# Side-chain substitutions in a minibinder against a Perkinsus glutaredoxin

The site on mitochondrial glutaredoxin protein 5 from Perkinsus posed a mixed chemical problem: a helical face bearing aromatic and aliphatic side chains ran into a region of amides and charges. A 65-residue, two-helix binder had to cover the first while accommodating the second.

Target sequence: MITRLTSARFASTFVNAIKEQNASYTKKALKCYEESKEEVDRKLDPVFNSSPLVLFMEGTVDAPKGQLSLNVVKMLTEVQAAPLVTVDVTEHPAIAGYTVAKSGSETTPHLYYNGNFYGDHDRVLSKYKNGDLRKIGTNKRSEGAFAGELPIGMY

Starting binder: MSTRRERRRQARRMQEERFMALLEIFLRFLALVRASGEDSEEDERELIRAFEEEREYYRSLMRSQ

Co-folded model of the target and the binder:
């Protein structure tokens, strides 16, 4: 009892300090987005026409960066959510800023369903555990505009 | 208007800053653990484990292109 409580105190406080540092990054990413908002909106808004499911994530489906993005990809794969379009937010901070501004959630990954923010990792996990995530099911593939400079994956 | 190369360079610099902040925070907490007195060995092991998990994540963010 005592040993576990003592150990968790330092490590959990360290992790919380890292979360505060991530909030600072999020503010910088939002600033990057706002400085080029018109261009970023023009390039990213059409992405939502290419699939009912759009996931802003760190990395790609084939190589997710970090546990949160990996977990969401796994949950979506397990419930056979398709087709999925992904946008890699690590390729430029303005992309991270775009989806933070659009969702109101500071931490990617961000899942959008039919152009509406469905949830971040914790929300998707909650929906997965209670069986609701399966309701987004398999959808008809659509052809959307793609801006060639953007890091978009289609699955 | 940035070129694609300049955008990638900006992204890399920001991720490097995040990684350096991680190291600074870790060293600060390591000093606190070592100064906390008896039984600090388990606290240090748990802190190092947490740091190693965060380090791998932040290193992955810097690998872009």

All structures and binding effects here were computational predictions, and none was measured. Each trial applied its substitutions to the running best, initially the starting binder.

## Trial 1: I25D + F51Y

Binder Ile25 lay against target Phe14, Ala17 and Ile18, and binder Phe51 also touched Phe14. The predicted annotation for I25D + F51Y was strongly affinity-reducing. The variant could not be placed reliably on the target. Burying a carboxylate against nonpolar side chains was probably costly, although the added tyrosine hydroxyl may have contributed.

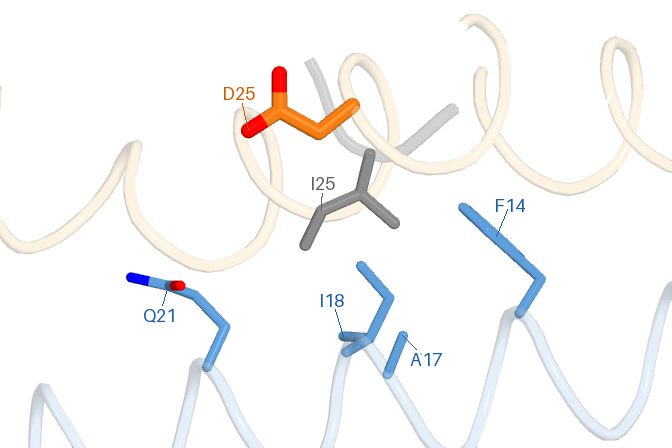
I25D overlaid on the earlier pose near target Phe14, Ala17, Ile18 and Gln21, with the old side chain gray, the new one orange and target residues blue. The close-ups each come from a single predicted structure, whose polar contacts are dashed; the text counts only contacts that most of the models share.

## Trial 2: R7H + A50I

Binder Arg7 touched target His92 and sat near the like-charged target Lys43, while binder Ala50 met target Phe14. Should the binder carry R7H + A50I, its affinity was predicted to rise, and this became the running best. His7 hydrogen-bonded to target His92, and Ile50 reached target Ala11 and Val15 as well as Phe14. Relieved repulsion and fuller nonpolar packing were both plausible causes.

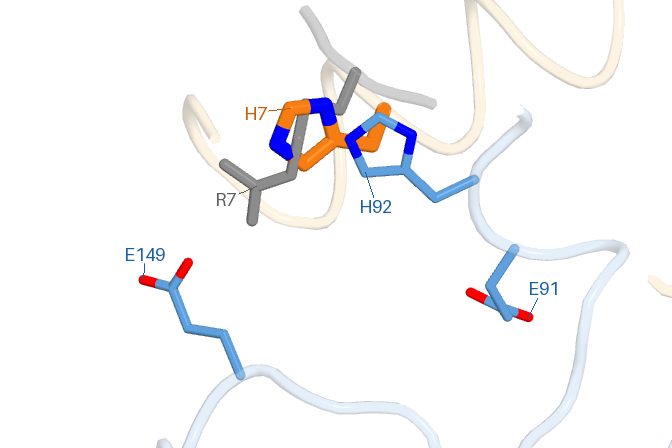
R7H with target Glu91, His92 and Glu149.

## Trial 3: Q10E + E54Q

Binder Gln10 rested on target Pro93, and binder Glu54 on target Ile18. Against the target, Q10E + E54Q made for an essentially unchanged binder in the prediction and was not kept. Gln54 still touched Ile18. Glu10 gained a hydrogen bond to target His92 while binder His7 lost its own, suggesting an even exchange.

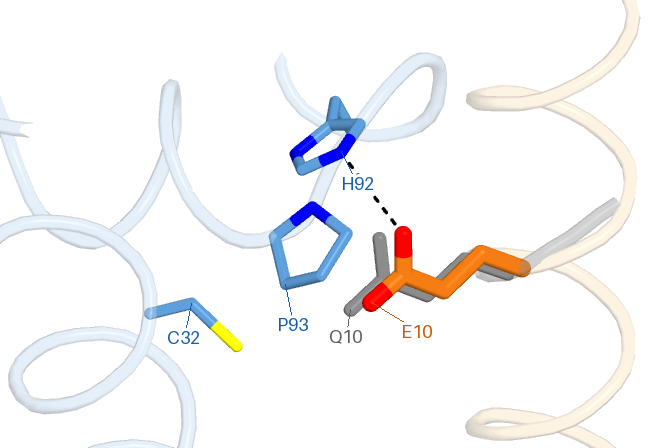
Q10E with target Cys32, His92 and Pro93.

## Trial 4: M1H + S64W

Binder Met1 had no persistent target contact, whereas binder Ser64 hydrogen-bonded to target Lys65. With M1H + S64W, the binder was expected to bind less tightly. Neither new side chain engaged the target consistently, so the serine's bond may have been lost without compensation.

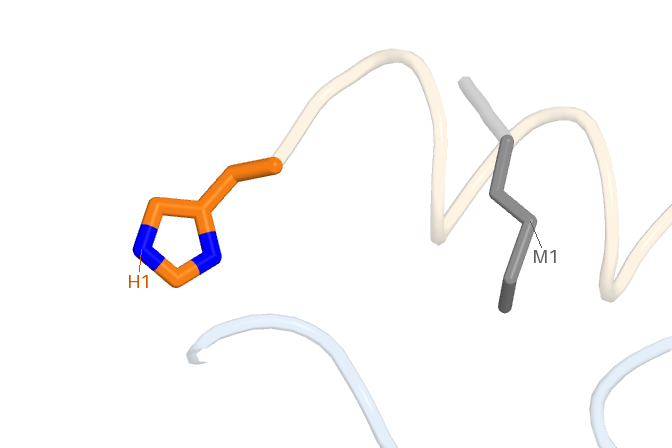
M1H, with the old binder overlaid on the new pose and no target residue close enough to draw.

## Trial 5: R8M + V33A

Binder Arg8 formed a salt bridge with target Glu91, and binder Val33 touched target Phe10. The predicted annotation for R8M + V33A was affinity-neutral, and the pair was not retained. Met8 still lay against Glu91, and Ala33 against Phe10. The salt bridge thus appeared dispensable, perhaps because water competes well for exposed charges.

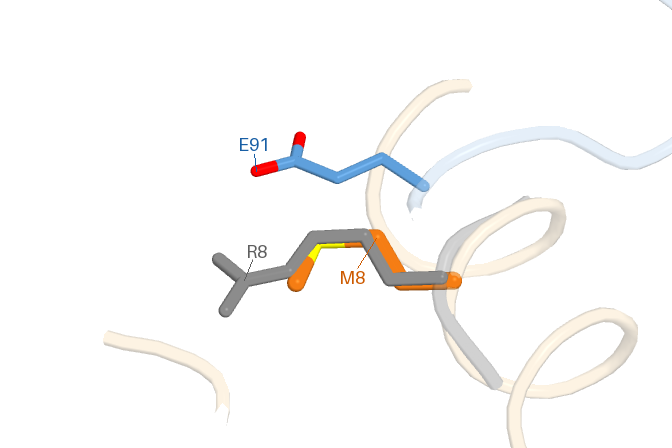
R8M with target Glu91.

## Trial 6: Q15H + D43N

Binder Gln15 hydrogen-bonded to target Tyr25. Binder Asp43 did so to target Ser7 and also touched target Phe10. Should the binder carry Q15H + D43N, its affinity was expected to rise, and this became the running best. His15 lay against Tyr25 and bonded to the backbone of target Thr90, while Asn43 kept the Ser7 bond. The imidazole's combination of ring packing and polar bonding may have helped, as may removing a charge near Phe10.

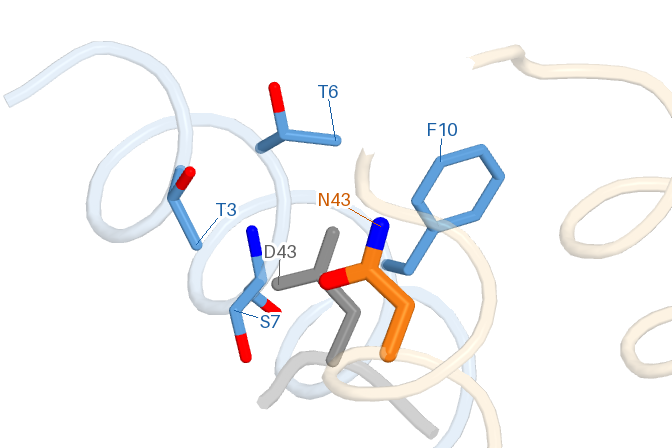
D43N with target Thr3, Thr6, Ser7 and Phe10.

## Trial 7: R18Q + D39N

Binder Arg18 hydrogen-bonded to target Asn22 and lay along target Tyr25, while Asp39, in the binder's loop, bonded to target Thr3. Against the target, R18Q + D39N made for a much worse predicted binder. No dependable pose emerged. Glutamine may have lacked the reach of arginine, but the loop substitution could equally have been responsible.

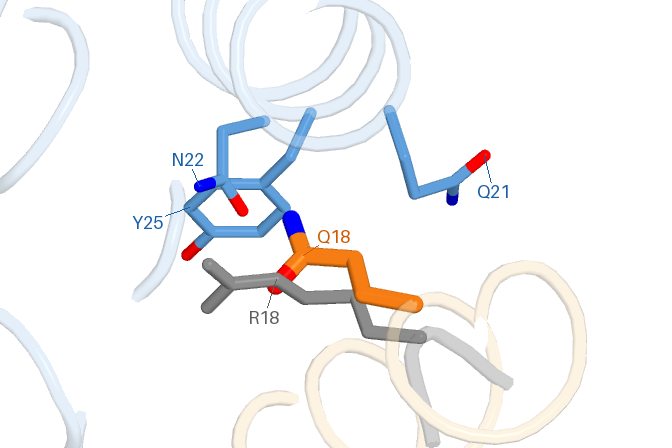
R18Q overlaid on the earlier pose near target Gln21, Asn22 and Tyr25.

## Trial 8: A21N + L32S + F51M

Binder Ala21 touched target Gln21, binder Leu32 grazed target Phe10, and binder Phe51 met target Phe14. With A21N + L32S + F51M, the binder was expected to bind more tightly, and this became the running best. Asn21 hydrogen-bonded to target Gln21, Met51 remained against Phe14, and Ser32 made no lasting contact. Binder Glu17 also regained a salt bridge with target Lys28. Amide pairing and methionine's flexibility were possible contributors, though no substitution was tested alone.

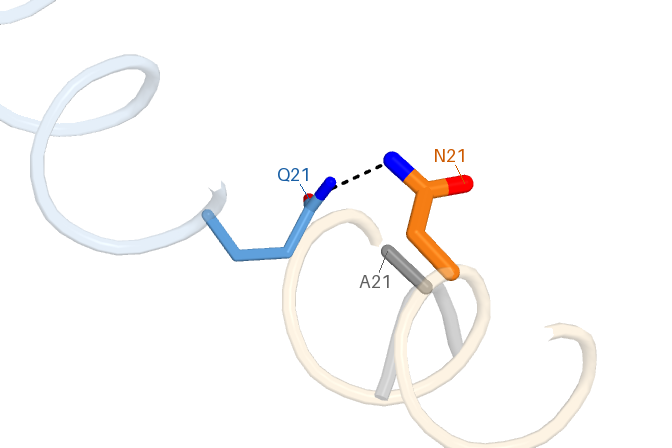
A21N with target Gln21.

## Trial 9: H7Q + F29S

Binder His7 hydrogen-bonded to target His92, and binder Phe29 covered target Thr13 and Phe14. The predicted annotation for H7Q + F29S was affinity-neutral, leaving the running best in place. Gln7 kept the His92 bond and added contacts with target Pro93 and the backbone of target Ala94, whereas Ser29 only brushed Phe14. A gain at one position may have offset a loss at the other.

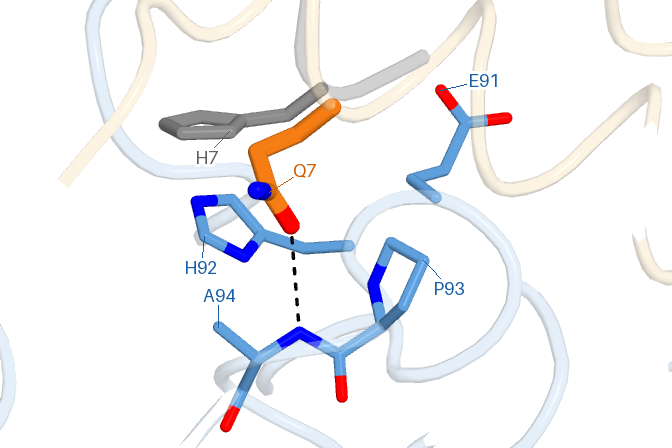
H7Q with target Glu91, His92, Pro93 and Ala94.

## Trial 10: M1Y + E42R

Binder Met1 grazed target Glu149, and binder Glu42 grazed target Ser7. Should the binder carry M1Y + E42R, its affinity was predicted to fall sharply. The complex could not be modelled with confidence. Such marginal contacts did not explain the loss, although the charge reversal near target Arg4 might have introduced repulsion.

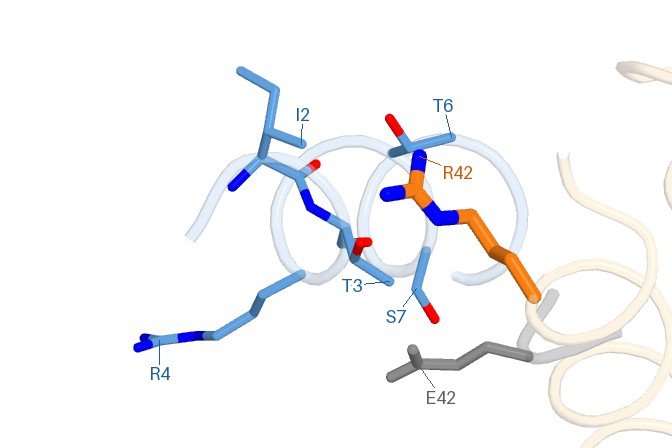
E42R overlaid on the earlier pose near target Ile2, Thr3, Arg4, Thr6 and Ser7.

## Trial 11: R8Y + D39E

Binder Arg8 paired with target Glu91, while binder Asp39 now had no consistent target contact. Against the target, R8Y + D39E made for a far worse predicted binder, with no reliable pose. Losing the salt bridge seemed an insufficient explanation, since methionine had been tolerated there. Tyrosine may have fitted poorly, or the loop may have needed Asp39, whose two replacements both accompanied large losses.

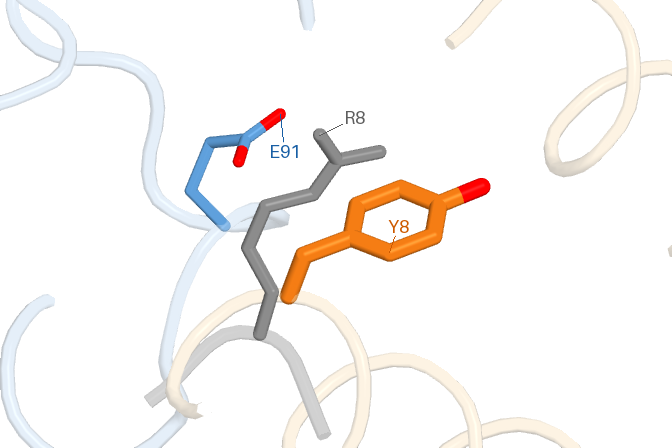
R8Y with target Glu91.

## Trial 12: A11Q + E17R

Binder Ala11 sat against target Glu91 and Pro93, and binder Glu17 formed a salt bridge with target Lys28. With A11Q + E17R, the binder was expected to bind far less tightly. Its placement on the target became uncertain. Glutamine may have crowded a space suited to a methyl group, and arginine would have put a positive charge beside Lys28.

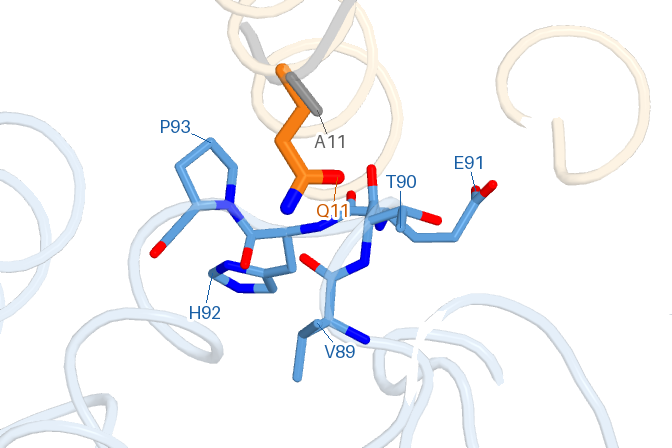
A11Q overlaid on the earlier pose near target Val89, Thr90, Glu91, His92 and Pro93.

## Trial 13: L22F + I25V

Binder Leu22 touched target Ile18 and Gln21, and binder Ile25 touched target Phe14 and Ala17. The predicted annotation for L22F + I25V was strongly affinity-reducing. Phe22 contacted Phe14 and Ile18, while Val25 left its predecessor's partners for target Gln21. Binder Arg8 and His15 also lost packing contacts, suggesting that redistributing bulk had shifted the whole helix.

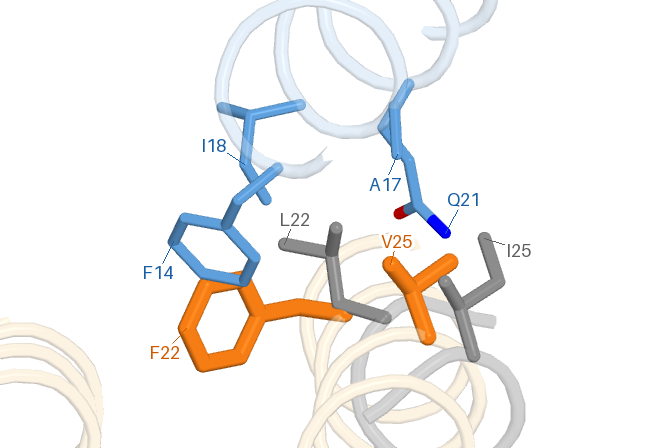
L22F + I25V with target Phe14, Ala17, Ile18 and Gln21.

## Trial 14: M1Y + M14W

Binder Met1 lightly touched target Glu149, and binder Met14 nestled among target Tyr25, Lys28 and Pro93. Should the binder carry M1Y + M14W, its affinity was expected to fall steeply. Tyr1 met target Glu39 and Trp14 added target Ala29, but binder Arg4, His7 and Arg8 lost contacts. The rigid indole may have displaced the helix, although M1Y had also accompanied the loss in trial 10.

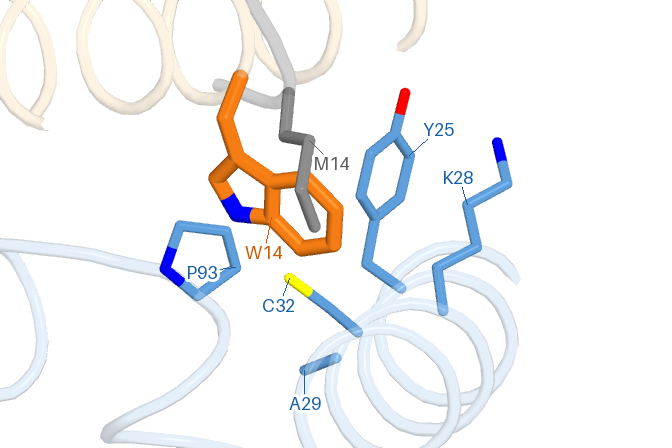
M14W with target Tyr25, Lys28, Ala29, Cys32 and Pro93.

## Trial 15: N43D + E54R

Binder Asn43 bonded to the backbone of target Ser7 and touched target Phe10, while binder Glu54 rested on target Ile18. Against the target, N43D + E54R made for a worse predicted binder. Both new residues kept those partners, but binder Asn21 lost its bond to target Gln21. The result was consistent with trial 6 in favoring a neutral residue at position 43, though Arg54 could also have been at fault.

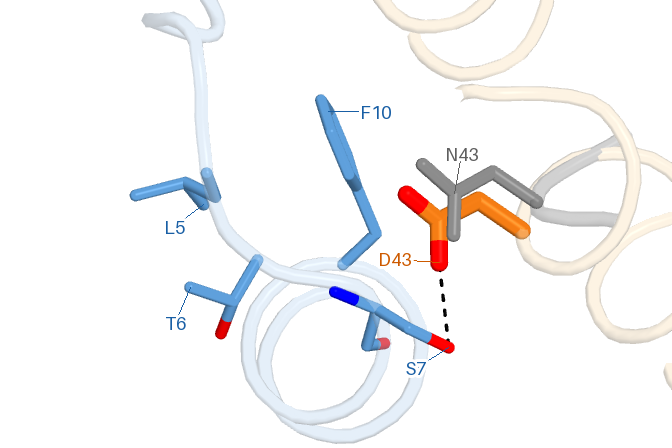
N43D with target Leu5, Thr6, Ser7 and Phe10.

## Trial 16: M20Q + I25L + Q65N

In the binder, Met20 had no stable target contact, Ile25 touched target Phe14 and Ala17, and Gln65 grazed target Lys65. With M20Q + I25L + Q65N, the binder was expected to bind less tightly. Gln20 and Asn65 made no lasting contacts. Leu25 kept both partners, but binder Asn21 and Leu22 lost theirs with target Gln21, hinting that side-chain shape mattered at position 25.

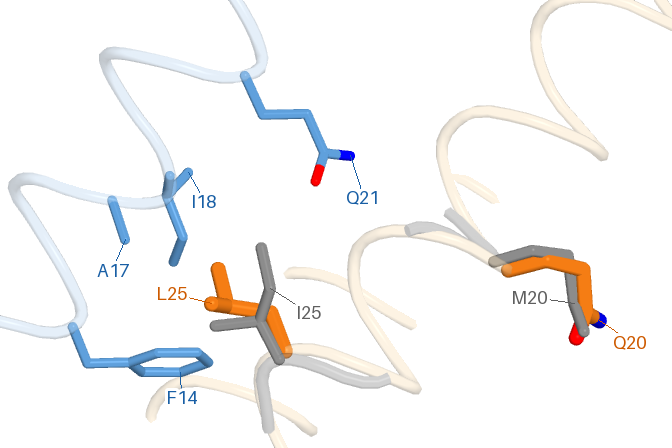
I25L and M20Q with target Phe14, Ala17, Ile18 and Gln21.

## What the predictions favored

The overall best design came from trial 8 and carried R7H + Q15H + A21N + L32S + D43N + A50I + F51M. It had a confidently modelled interface and was predicted to bind far better than the starting binder.

Final binder: MSTRREHRRQARRMHEERFMNLLEIFLRFLASVRASGEDSEENERELIRIMEEEREYYRSLMRSQ

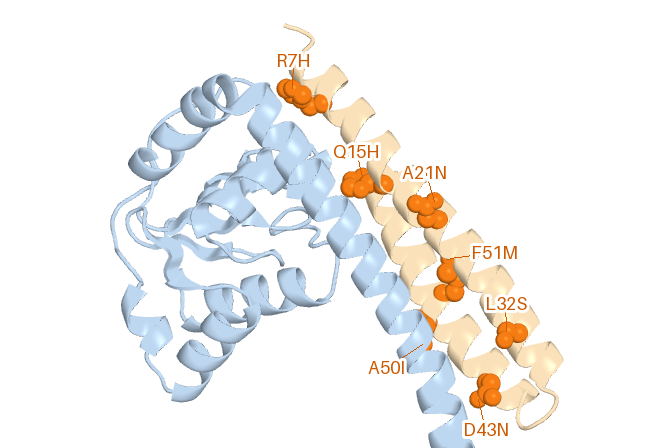
The final complex, with the target pale blue, the binder pale orange and side chains differing from the start as orange spheres.

The predictions favored a closely fitted nonpolar core. Binder Ile25, Phe26, Phe29, Leu47, Ile50 and Met51 surrounded target Phe14, with binder Leu22 on target Ile18. Every replacement of Ile25 accompanied a predicted loss, whereas Phe29 appeared more negotiable. Further along, binder Met14 and the small Ala11 fitted against target Pro93.

Around this core, the predictions favored neutral hydrogen-bonding side chains: histidine or glutamine at binder position 7 for target His92, histidine at 15 for target Tyr25 and Thr90, and asparagines at 21 and 43 for target Gln21 and Ser7. They also supported retaining binder Glu17 opposite target Lys28, binder Arg18 opposite target Asn22, and Asp39 in the binder's loop.

Because substitutions were always combined, these assignments remained inferences. On that evidence, the predictions argued against charge in the core, added bulk at binder positions 11, 14 and 22, aromatic replacements for Met1, and arginine in place of binder Glu17, Glu42 or Glu54.